Mutating an antibody Fv against peptide-methionine (R)-S-oxide reductase

Target sequence: GSLTKREPSLTKSEWRKKLTPEQFYVTREKGTEPPFSGSYLNNKAPGMYHCVCCDSPLFSSEKKYCSGTGWPSFSEAHGTSGSDESNTGILRRVDTSLGAARTEVVCKQCEAHLGHVFPDGPGPAGQRFCINSVALKFKPGQP

Starting Fv: VH: EVQLVESGGGLVQPGGSLRLSCAASGFTFSSYFMTWVRQAPGKGLEWVSVITKDGRTAYADSVKGRFTISRHNSKNTLFLQMNSLRAEDTAVYYCARMTFYSNLDVWGQGTTVTVSS VL: DIQMTQSPSSLSASVGDRVTITCRASQSIENSLNWYQQKPGKAPKLLIFAASRLQTGAPSRFSGSGSGTDFTLTISSLQPEDFATYYCQQSHQTIEWTFGQGTKLEIK

The predicted pose of the binder on its target:
Amino acid sequence: GSLTKREPSLTKSEWRKKLTPEQFYVTREKGTEPPFSGSYLNNKAPGMYHCVCCDSPLFSSEKKYCSGTGWPSFSEAHGTSGSDESNTGILRRVDTSLGAARTEVVCKQCEAHLGHVFPDGPGPAGQRFCINSVALKFKPGQP
Amino acid sequence: EVQLVESGGGLVQPGGSLRLSCAASGFTFSSYFMTWVRQAPGKGLEWVSVITKDGRTAYADSVKGRFTISRHNSKNTLFLQMNSLRAEDTAVYYCARMTFYSNLDVWGQGTTVTVSS
Amino acid sequence: DIQMTQSPSSLSASVGDRVTITCRASQSIENSLNWYQQKPGKAPKLLIFAASRLQTGAPSRFSGSGSGTDFTLTISSLQPEDFATYYCQQSHQTIEWTFGQGTKLEIK
């Protein structure tokens, strides 16, 4: 299917043509949207959050919660089973910069930067996925 | 041309109040986050407050509870109400426009606040 | 709080020199780093954002580099108008955007 075959990958120039400048900055240049700026921050509607770039499903509304941080927050990625994220649309990347241990979250299919995950979340896993609203496209309905 | 012009600074005694204004022109004011940044004499820059385009606010710990940022979008004006002023609030106060990239791309000339007996 | 530490706090240089100023964050800020120039009695002016992107209207002799915790502002060939104080500022995923303490660049 289309999700398993992205050859050749879109170039940076091609992504720039397909995405708004804000979407491109966040997803392709690892930017962070300003806090409280995102259209989905206060979205409480049931549905699924997809990658704005490649349309892969990433997060369910059922795992979204209000963290007070100014960015959409999720307790787990869609498809997570316990600690197993192999069936999700996301990958983790450890930031290798000195003095900081940050875990980047990217779209598995197209490598779009989505945000970060932190160990200060609710529930038994304690995970907070802090995701840029501009990297997501919400599809309302049953999650 | 994009401009920000601050006003309302002056000399005030400790415990007093001042209201700063920032007049914006040359851009769609209601589409931008706006900030206040201050600089004490001979010191560096210190972020004071931010207000989102829809009116949500945040403050540095040093001013929280004493300062209130607000905006009047139809008049293109940003405000900073400063209460319970202290000597440490003495500074030049700048208003600045914040872009989606979280940088401050346009600054006013600053207005000076002096808190002294 | 993310602390930003600039080095050096001051330096002297001659017109034509290549100058570097560094900025270190107390934790990773990825590429969310801005650089400002401030001349005495004037408001700061944005030079570089997103660590390496030159602001429209800023001279091309200015460049920024780095990611994570360590960042550098470089002036490739110093000009007389470049004598100023330079500030870095983090704009990472926090609501409190902190500035470095400043680096004063003086003529030798």

The site on the reductase includes a helical patch around Tyr25 and Glu29, a loop from Thr32 to Ser37, and a region around Leu98 and Arg102. The heavy chain's CDR-H3 meets the helical patch and Pro34, while the light chain reaches from Tyr25 across to Arg102. Antibody residues are labelled VH or VL, unlabelled residues belong to the target, and numbering is sequential along each chain.

All structures and binding effects here are predicted by computer, not measured in a laboratory. Each variant is made from, and compared with, the best design so far, called the incumbent.

With aspartate in place of VL His92, in CDR-L3, predicted affinity increases. The histidine's hydrogen bond to Arg102 becomes a salt bridge, and this pairing of opposite charges probably outweighs the loss of VL Gln93's contact with Thr32 and hydrogen bond to His116. The variant becomes the incumbent.

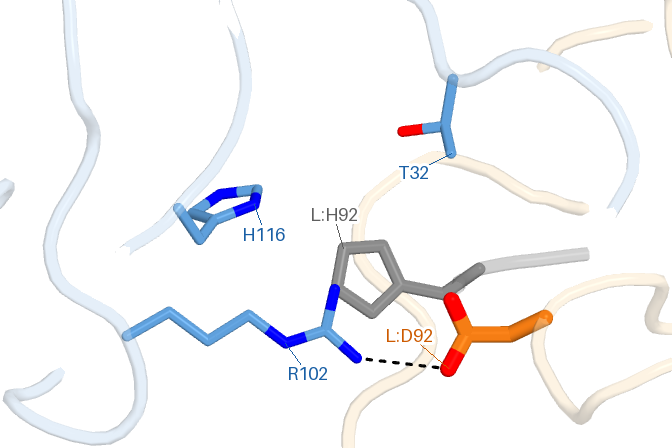
Aspartate in place of VL His92 near Thr32, Arg102 and His116, with the old side chain gray, the new one orange and target residues blue. These views use one predicted model apiece and draw its polar contacts as dashes; the discussion ignores those that don't recur across predictions.

Serine in place of VL Asn31, in CDR-L1, is predicted to be harmful. The asparagine only grazes Lys30 in the incumbent, yet the variant cannot be placed reliably on the target. So slight a contact does not explain the result. VL Asn31 stays.

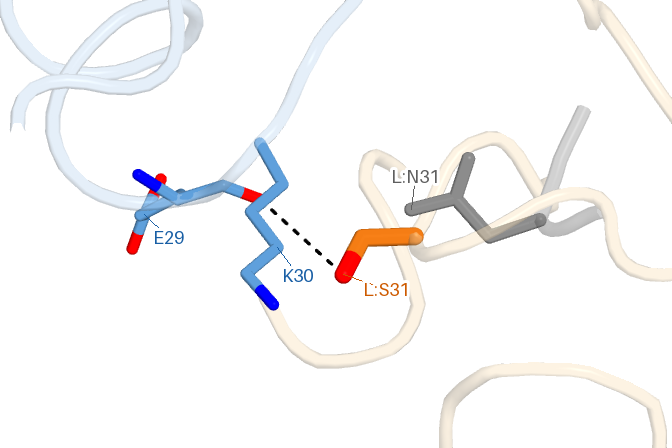
Serine in place of VL Asn31, with Glu29 and Lys30.

Arginine in place of VL Glu30 (CDR-L1), together with leucine in place of VL Ile95 (CDR-L3), is predicted to improve binding. The glutamate lies against His116 and forms a salt bridge with Arg102. The arginine instead hydrogen-bonds to the Lys30 backbone and brings a like charge close to Arg102. Leucine keeps the nonpolar contact with Pro35, and VL Ser28 gains a hydrogen bond to the Leu98 backbone. The new bonds may offset the repulsion, though neither mutation can be credited separately. Both carry forward.

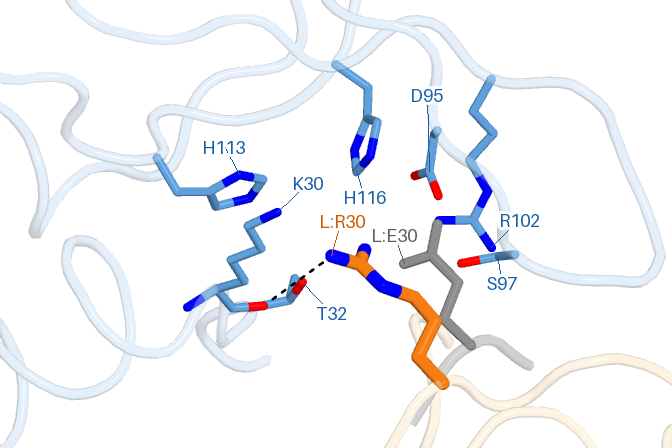
Arginine in place of VL Glu30, with Lys30, Arg102, His116 and nearby target residues.

Predicted affinity is higher again with leucine in place of VH Ser102 (CDR-H3) and threonine in place of VL Asp92. Serine hardly reaches Pro34, whereas leucine rests against it, and VH Met98 loses its own contact there. A nonpolar side chain plausibly suits the proline ring, but it is not tested alone. VL Asp92 has by now lost its steady contact with the target, and threonine makes none either. This variant is the new incumbent.

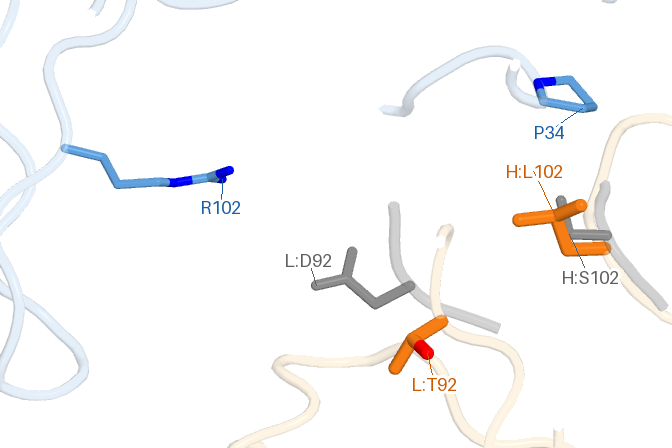
Leucine in place of VH Ser102 and threonine in place of VL Asp92, with Pro34 and Arg102.

Leucine in place of VH Phe33 (CDR-H1) and aspartate in place of VL Arg30 give a strongly negative predicted effect. The phenylalanine covers Pro34 and Ser37, while leucine meets Pro34 and Pro35. The arginine, now lying along Leu98 and Arg102, gives way to an aspartate that forms a salt bridge with Arg102 and a hydrogen bond with His116. However, the pose shifts: despite some new contacts, VH Lys53 loses Ser37 and VL Arg53 loses Tyr25. These losses may outweigh the better charge pairing, and the variant is dropped.

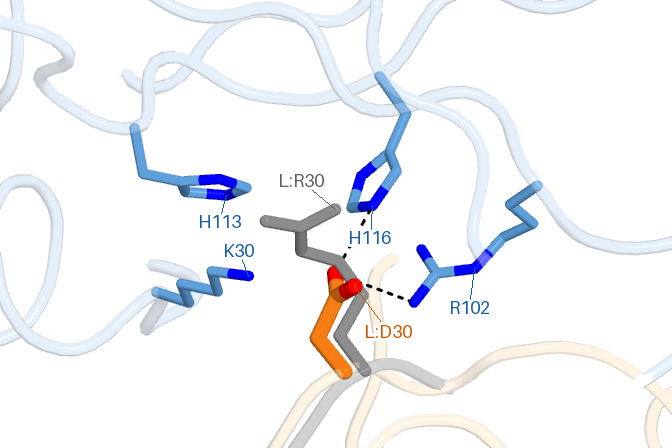
Aspartate in place of VL Arg30 near Lys30, Arg102 and His116, with the old binder laid onto the new pose.

With valine in place of VH Phe33 and leucine in place of VH Phe100 (CDR-H3), predicted affinity decreases sharply. In the incumbent, VH Phe100 sits among Glu22, Tyr25, Val26, Glu33, Pro34 and Val134, so both rings touch Pro34. The variant has no dependable pose, perhaps because smaller side chains leave this surface poorly covered. Neither mutation is kept.

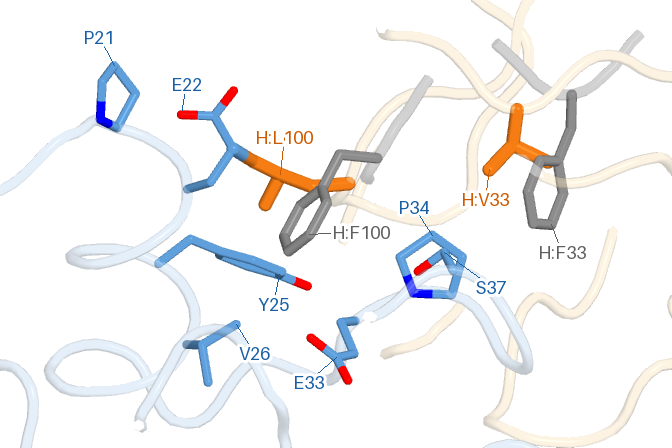
Valine in place of VH Phe33 and leucine in place of VH Phe100, with Tyr25, Val26, Pro34, Ser37 and their neighbours.

Glutamate in place of VH Tyr101, also in CDR-H3, is predicted to impair binding severely. The tyrosine lies against Tyr25, and with glutamate the binding mode becomes uncertain. A carboxylate is probably a poor substitute for a ring against this aromatic surface. The tyrosine remains.

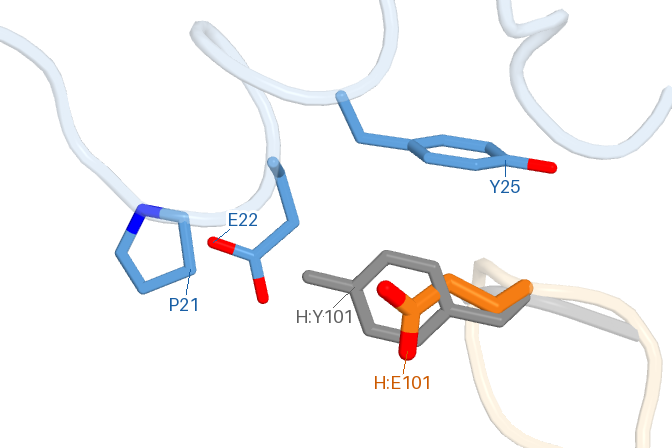
Glutamate in place of VH Tyr101 near Pro21, Glu22 and Tyr25, with the variant laid onto the earlier design's pose.

Aspartate in place of VH Phe33, paired with leucine in place of VH Phe100, leaves predicted affinity far lower. The rings that cover Pro34, Ser37 and the helical patch are gone, and no trustworthy pose emerges. A charge beside proline could be costly, but its effect cannot be separated from the leucine's. The incumbent stands.

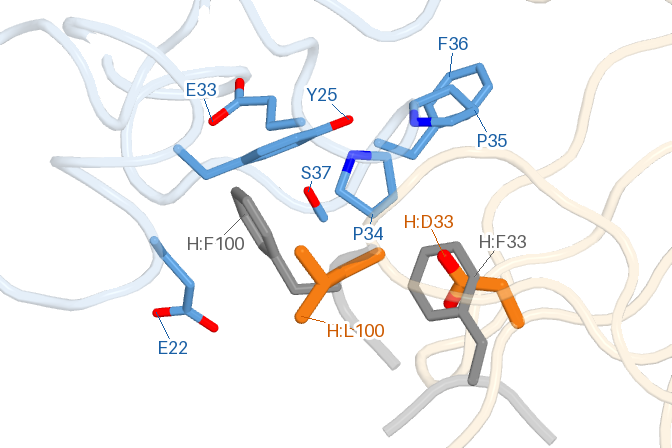
Aspartate in place of VH Phe33 and leucine in place of VH Phe100, with Glu22, Tyr25 and the loop from Glu33 to Ser37.

Serine in place of VH Leu102 and glutamate in place of VL Arg30, both starting residues, are together predicted to be very harmful. Serine only brushes Pro34, though VH Met98 regains its contact there. Glutamate gives up the arginine's contact with Leu98 and scarcely reaches Arg102 or His116. The pose shifts and VL Arg53 leaves Tyr25. At least one of the two replaced residues appears to matter, and both are retained.

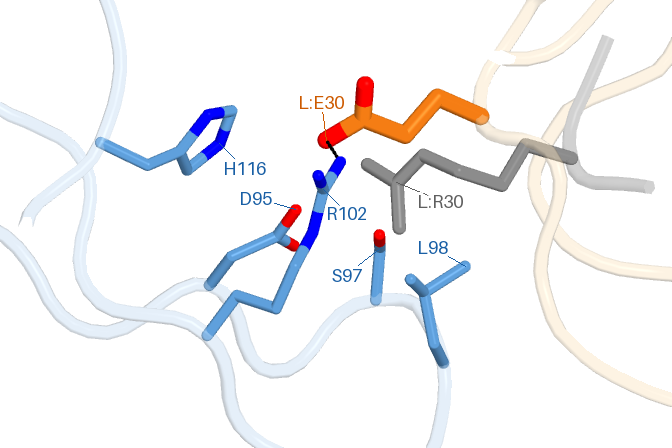
Glutamate in place of VL Arg30, with Leu98, Arg102, His116 and nearby target residues.

For tyrosine in place of VH Phe33 with glycine in place of VH Tyr101, the predicted effect is strongly negative. The first mutation adds a hydroxyl to the ring that meets Pro34 and Ser37, and the second removes the side chain that meets Tyr25. The variant cannot be positioned with confidence and is set aside. Losing the Tyr25 contact might be enough to explain this.

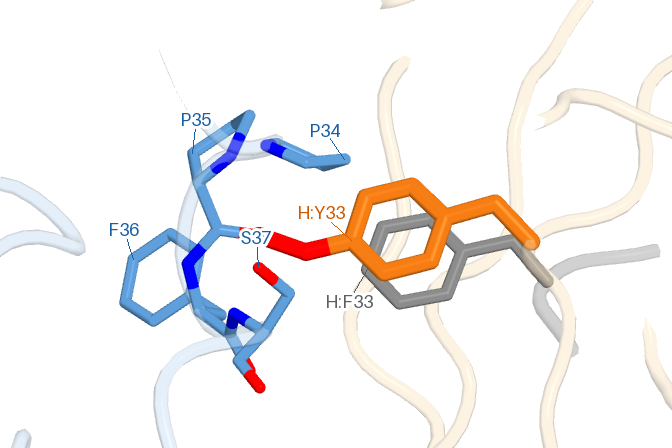
Tyrosine in place of VH Phe33, with Pro34, Pro35, Phe36 and Ser37.

Predicted affinity decreases with glutamate in place of VH Arg56 (CDR-H2) and isoleucine in place of VL Ser28 (CDR-L1). Glutamate contacts Phe36 as arginine does, and isoleucine sits against Leu98, which serine now only skims. VL Arg30 also gains a contact with Ser97 and a hydrogen bond to the Lys30 backbone. These contacts do not explain the decline, although an aromatic ring such as Phe36 generally prefers a cation to an anion. The incumbent is unchanged.

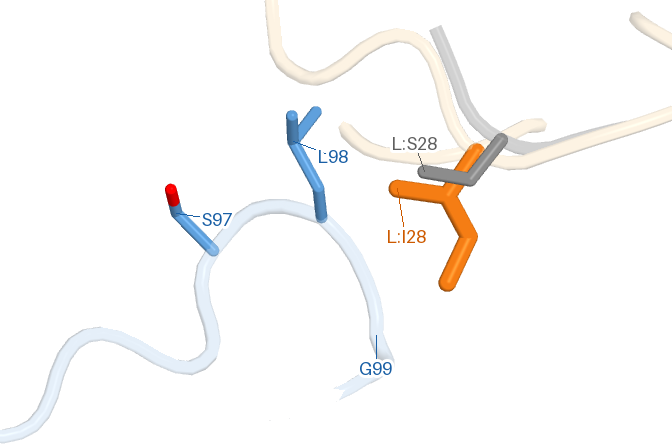
Isoleucine in place of VL Ser28, with Ser97, Leu98 and Gly99.

Leucine in place of VH Phe100, on its own, is predicted to impair binding greatly. With the ring gone from between the helical patch and Pro34, the Fv has no reliable placement, which suggests that hydrophobicity alone is not enough here. This mutation could by itself account for both earlier pairs that contain it, so they say little about VH Phe33. VH Phe100 stays.

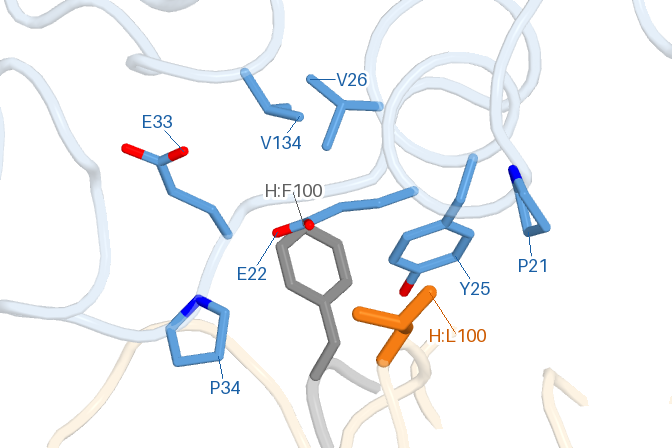
Leucine in place of VH Phe100, with Glu22, Tyr25, Val26, Glu33, Pro34 and Val134.

Tyrosine in place of VH Phe100 and isoleucine in place of VL Gln93 (CDR-L3) make predicted affinity much lower. Tyrosine keeps most of the ring's contacts but loses the nonpolar Val26 and Val134, which may not welcome a hydroxyl. Isoleucine touches Thr32 and Trp71, as glutamine does, but cannot make its hydrogen bond to the Thr32 backbone. VL Arg30 gains Ser97, while VL Arg53 loses Tyr25. Either mutation could be responsible, and neither is kept.

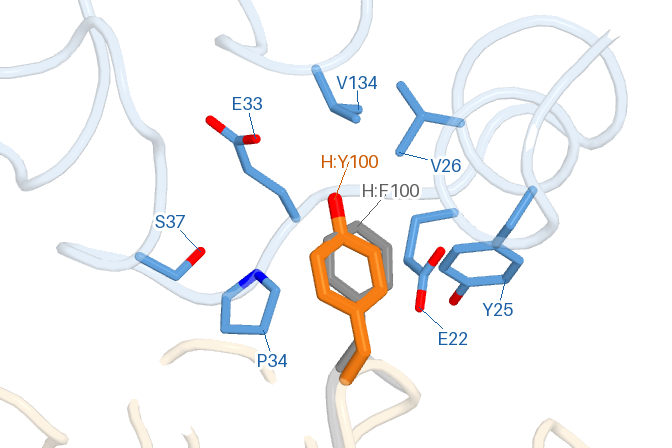
Tyrosine in place of VH Phe100, with Tyr25, Val26, Pro34, Val134 and their neighbours.

Tyrosine in place of VL Arg30, combined with leucine in place of VL Arg53 (CDR-L2), is predicted to be highly harmful. VL Arg30 lies along Leu98 and Arg102, and VL Arg53 rests on Tyr25 and forms a salt bridge with Glu29. Leucine cannot supply that charge, which is one possible cause, but the variant's pose is too uncertain to tell. Both arginines remain.

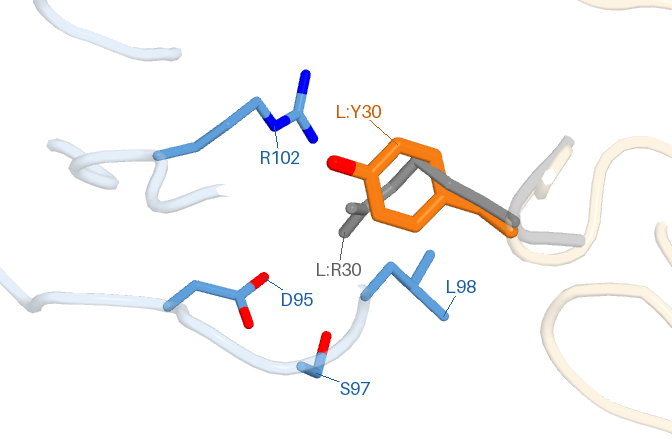
Tyrosine in place of VL Arg30 near Ser97, Leu98 and Arg102, with the variant laid onto the earlier design's pose.

Phenylalanine in place of VH Tyr101 with methionine in place of VL Gln93 is predicted to be harmless, leaving binding about the same. Phenylalanine keeps Tyr25 and also reaches Pro21, so the ring seems to matter more than the hydroxyl. Methionine loses the hydrogen bond to the Thr32 backbone but keeps Thr32 and Trp71 and adds Pro35, which may compensate. With no clear gain, the incumbent stays.

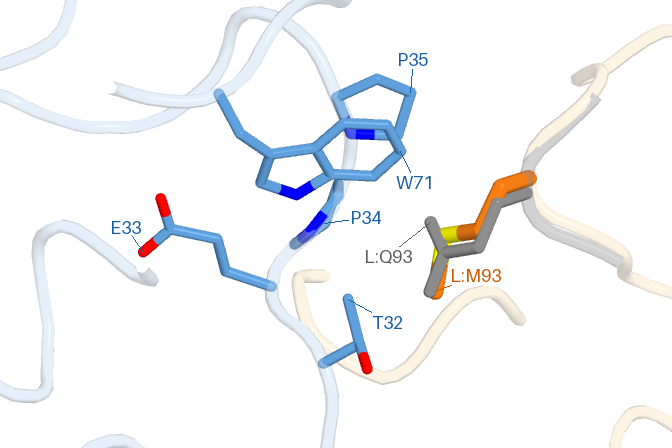
Methionine in place of VL Gln93, with Thr32, Pro35, Trp71 and their neighbours.

With asparagine in place of VH Thr99 and serine in place of VH Tyr101, both in CDR-H3, predicted affinity decreases steeply. The threonine has no lasting target contact, the tyrosine covers Tyr25, and the variant's pose is unresolved. Loss of the ring is the likelier cause, though asparagine could also disturb the loop. The variant is discarded.

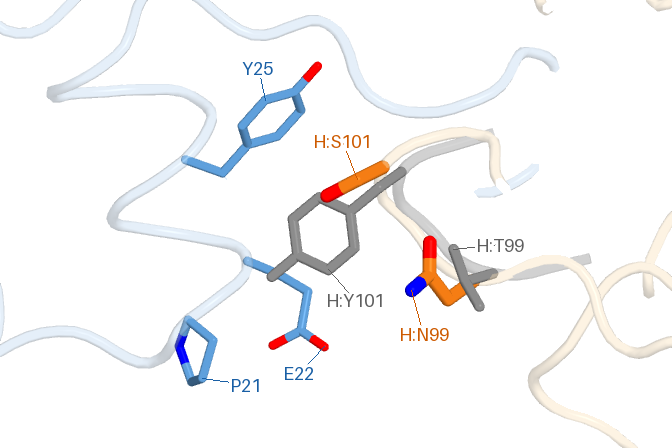
Asparagine in place of VH Thr99 and serine in place of VH Tyr101, with Pro21, Glu22 and Tyr25.

The best design overall is the incumbent carrying VH Leu102, VL Arg30, VL Thr92 and VL Leu95. Its predicted affinity is far higher than that of the starting Fv, and its modelled interface is moderately confident.

Final Fv: VH: EVQLVESGGGLVQPGGSLRLSCAASGFTFSSYFMTWVRQAPGKGLEWVSVITKDGRTAYADSVKGRFTISRHNSKNTLFLQMNSLRAEDTAVYYCARMTFYLNLDVWGQGTTVTVSS VL: DIQMTQSPSSLSASVGDRVTITCRASQSIRNSLNWYQQKPGKAPKLLIFAASRLQTGAPSRFSGSGSGTDFTLTISSLQPEDFATYYCQQSTQTLEWTFGQGTKLEIK

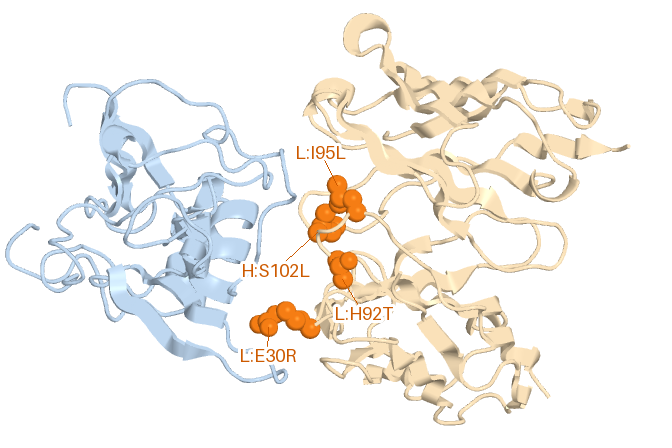
The final complex, with the target pale blue, the binder pale orange and side chains that differ from the start as orange spheres.

For this target, the predictions favor an aromatic CDR-H3: phenylalanine at VH 100, spanning Tyr25, Val26, Pro34 and Val134, and tyrosine or phenylalanine at VH 101, against Tyr25. They also favor keeping VL Asn31, for reasons the contacts leave unclear. With weaker support, since these positions change only in pairs, they favor VH Phe33 and VH Leu102 around Pro34, VH Arg56 on Phe36, VL Arg53 opposite Glu29 and VL Arg30 beside Leu98. VL 95 needs a nonpolar side chain for Pro35, as far as can be told, and VL 93 appears to accept glutamine or methionine near Thr32 and Trp71.

The predictions argue against removing either CDR-H3 ring, and against judging a mutation by charge pairing alone. A salt bridge to Arg102 accompanies a predicted gain in one variant but a large predicted loss in another, where the Fv shifts and gives up contacts with Tyr25 and Ser37.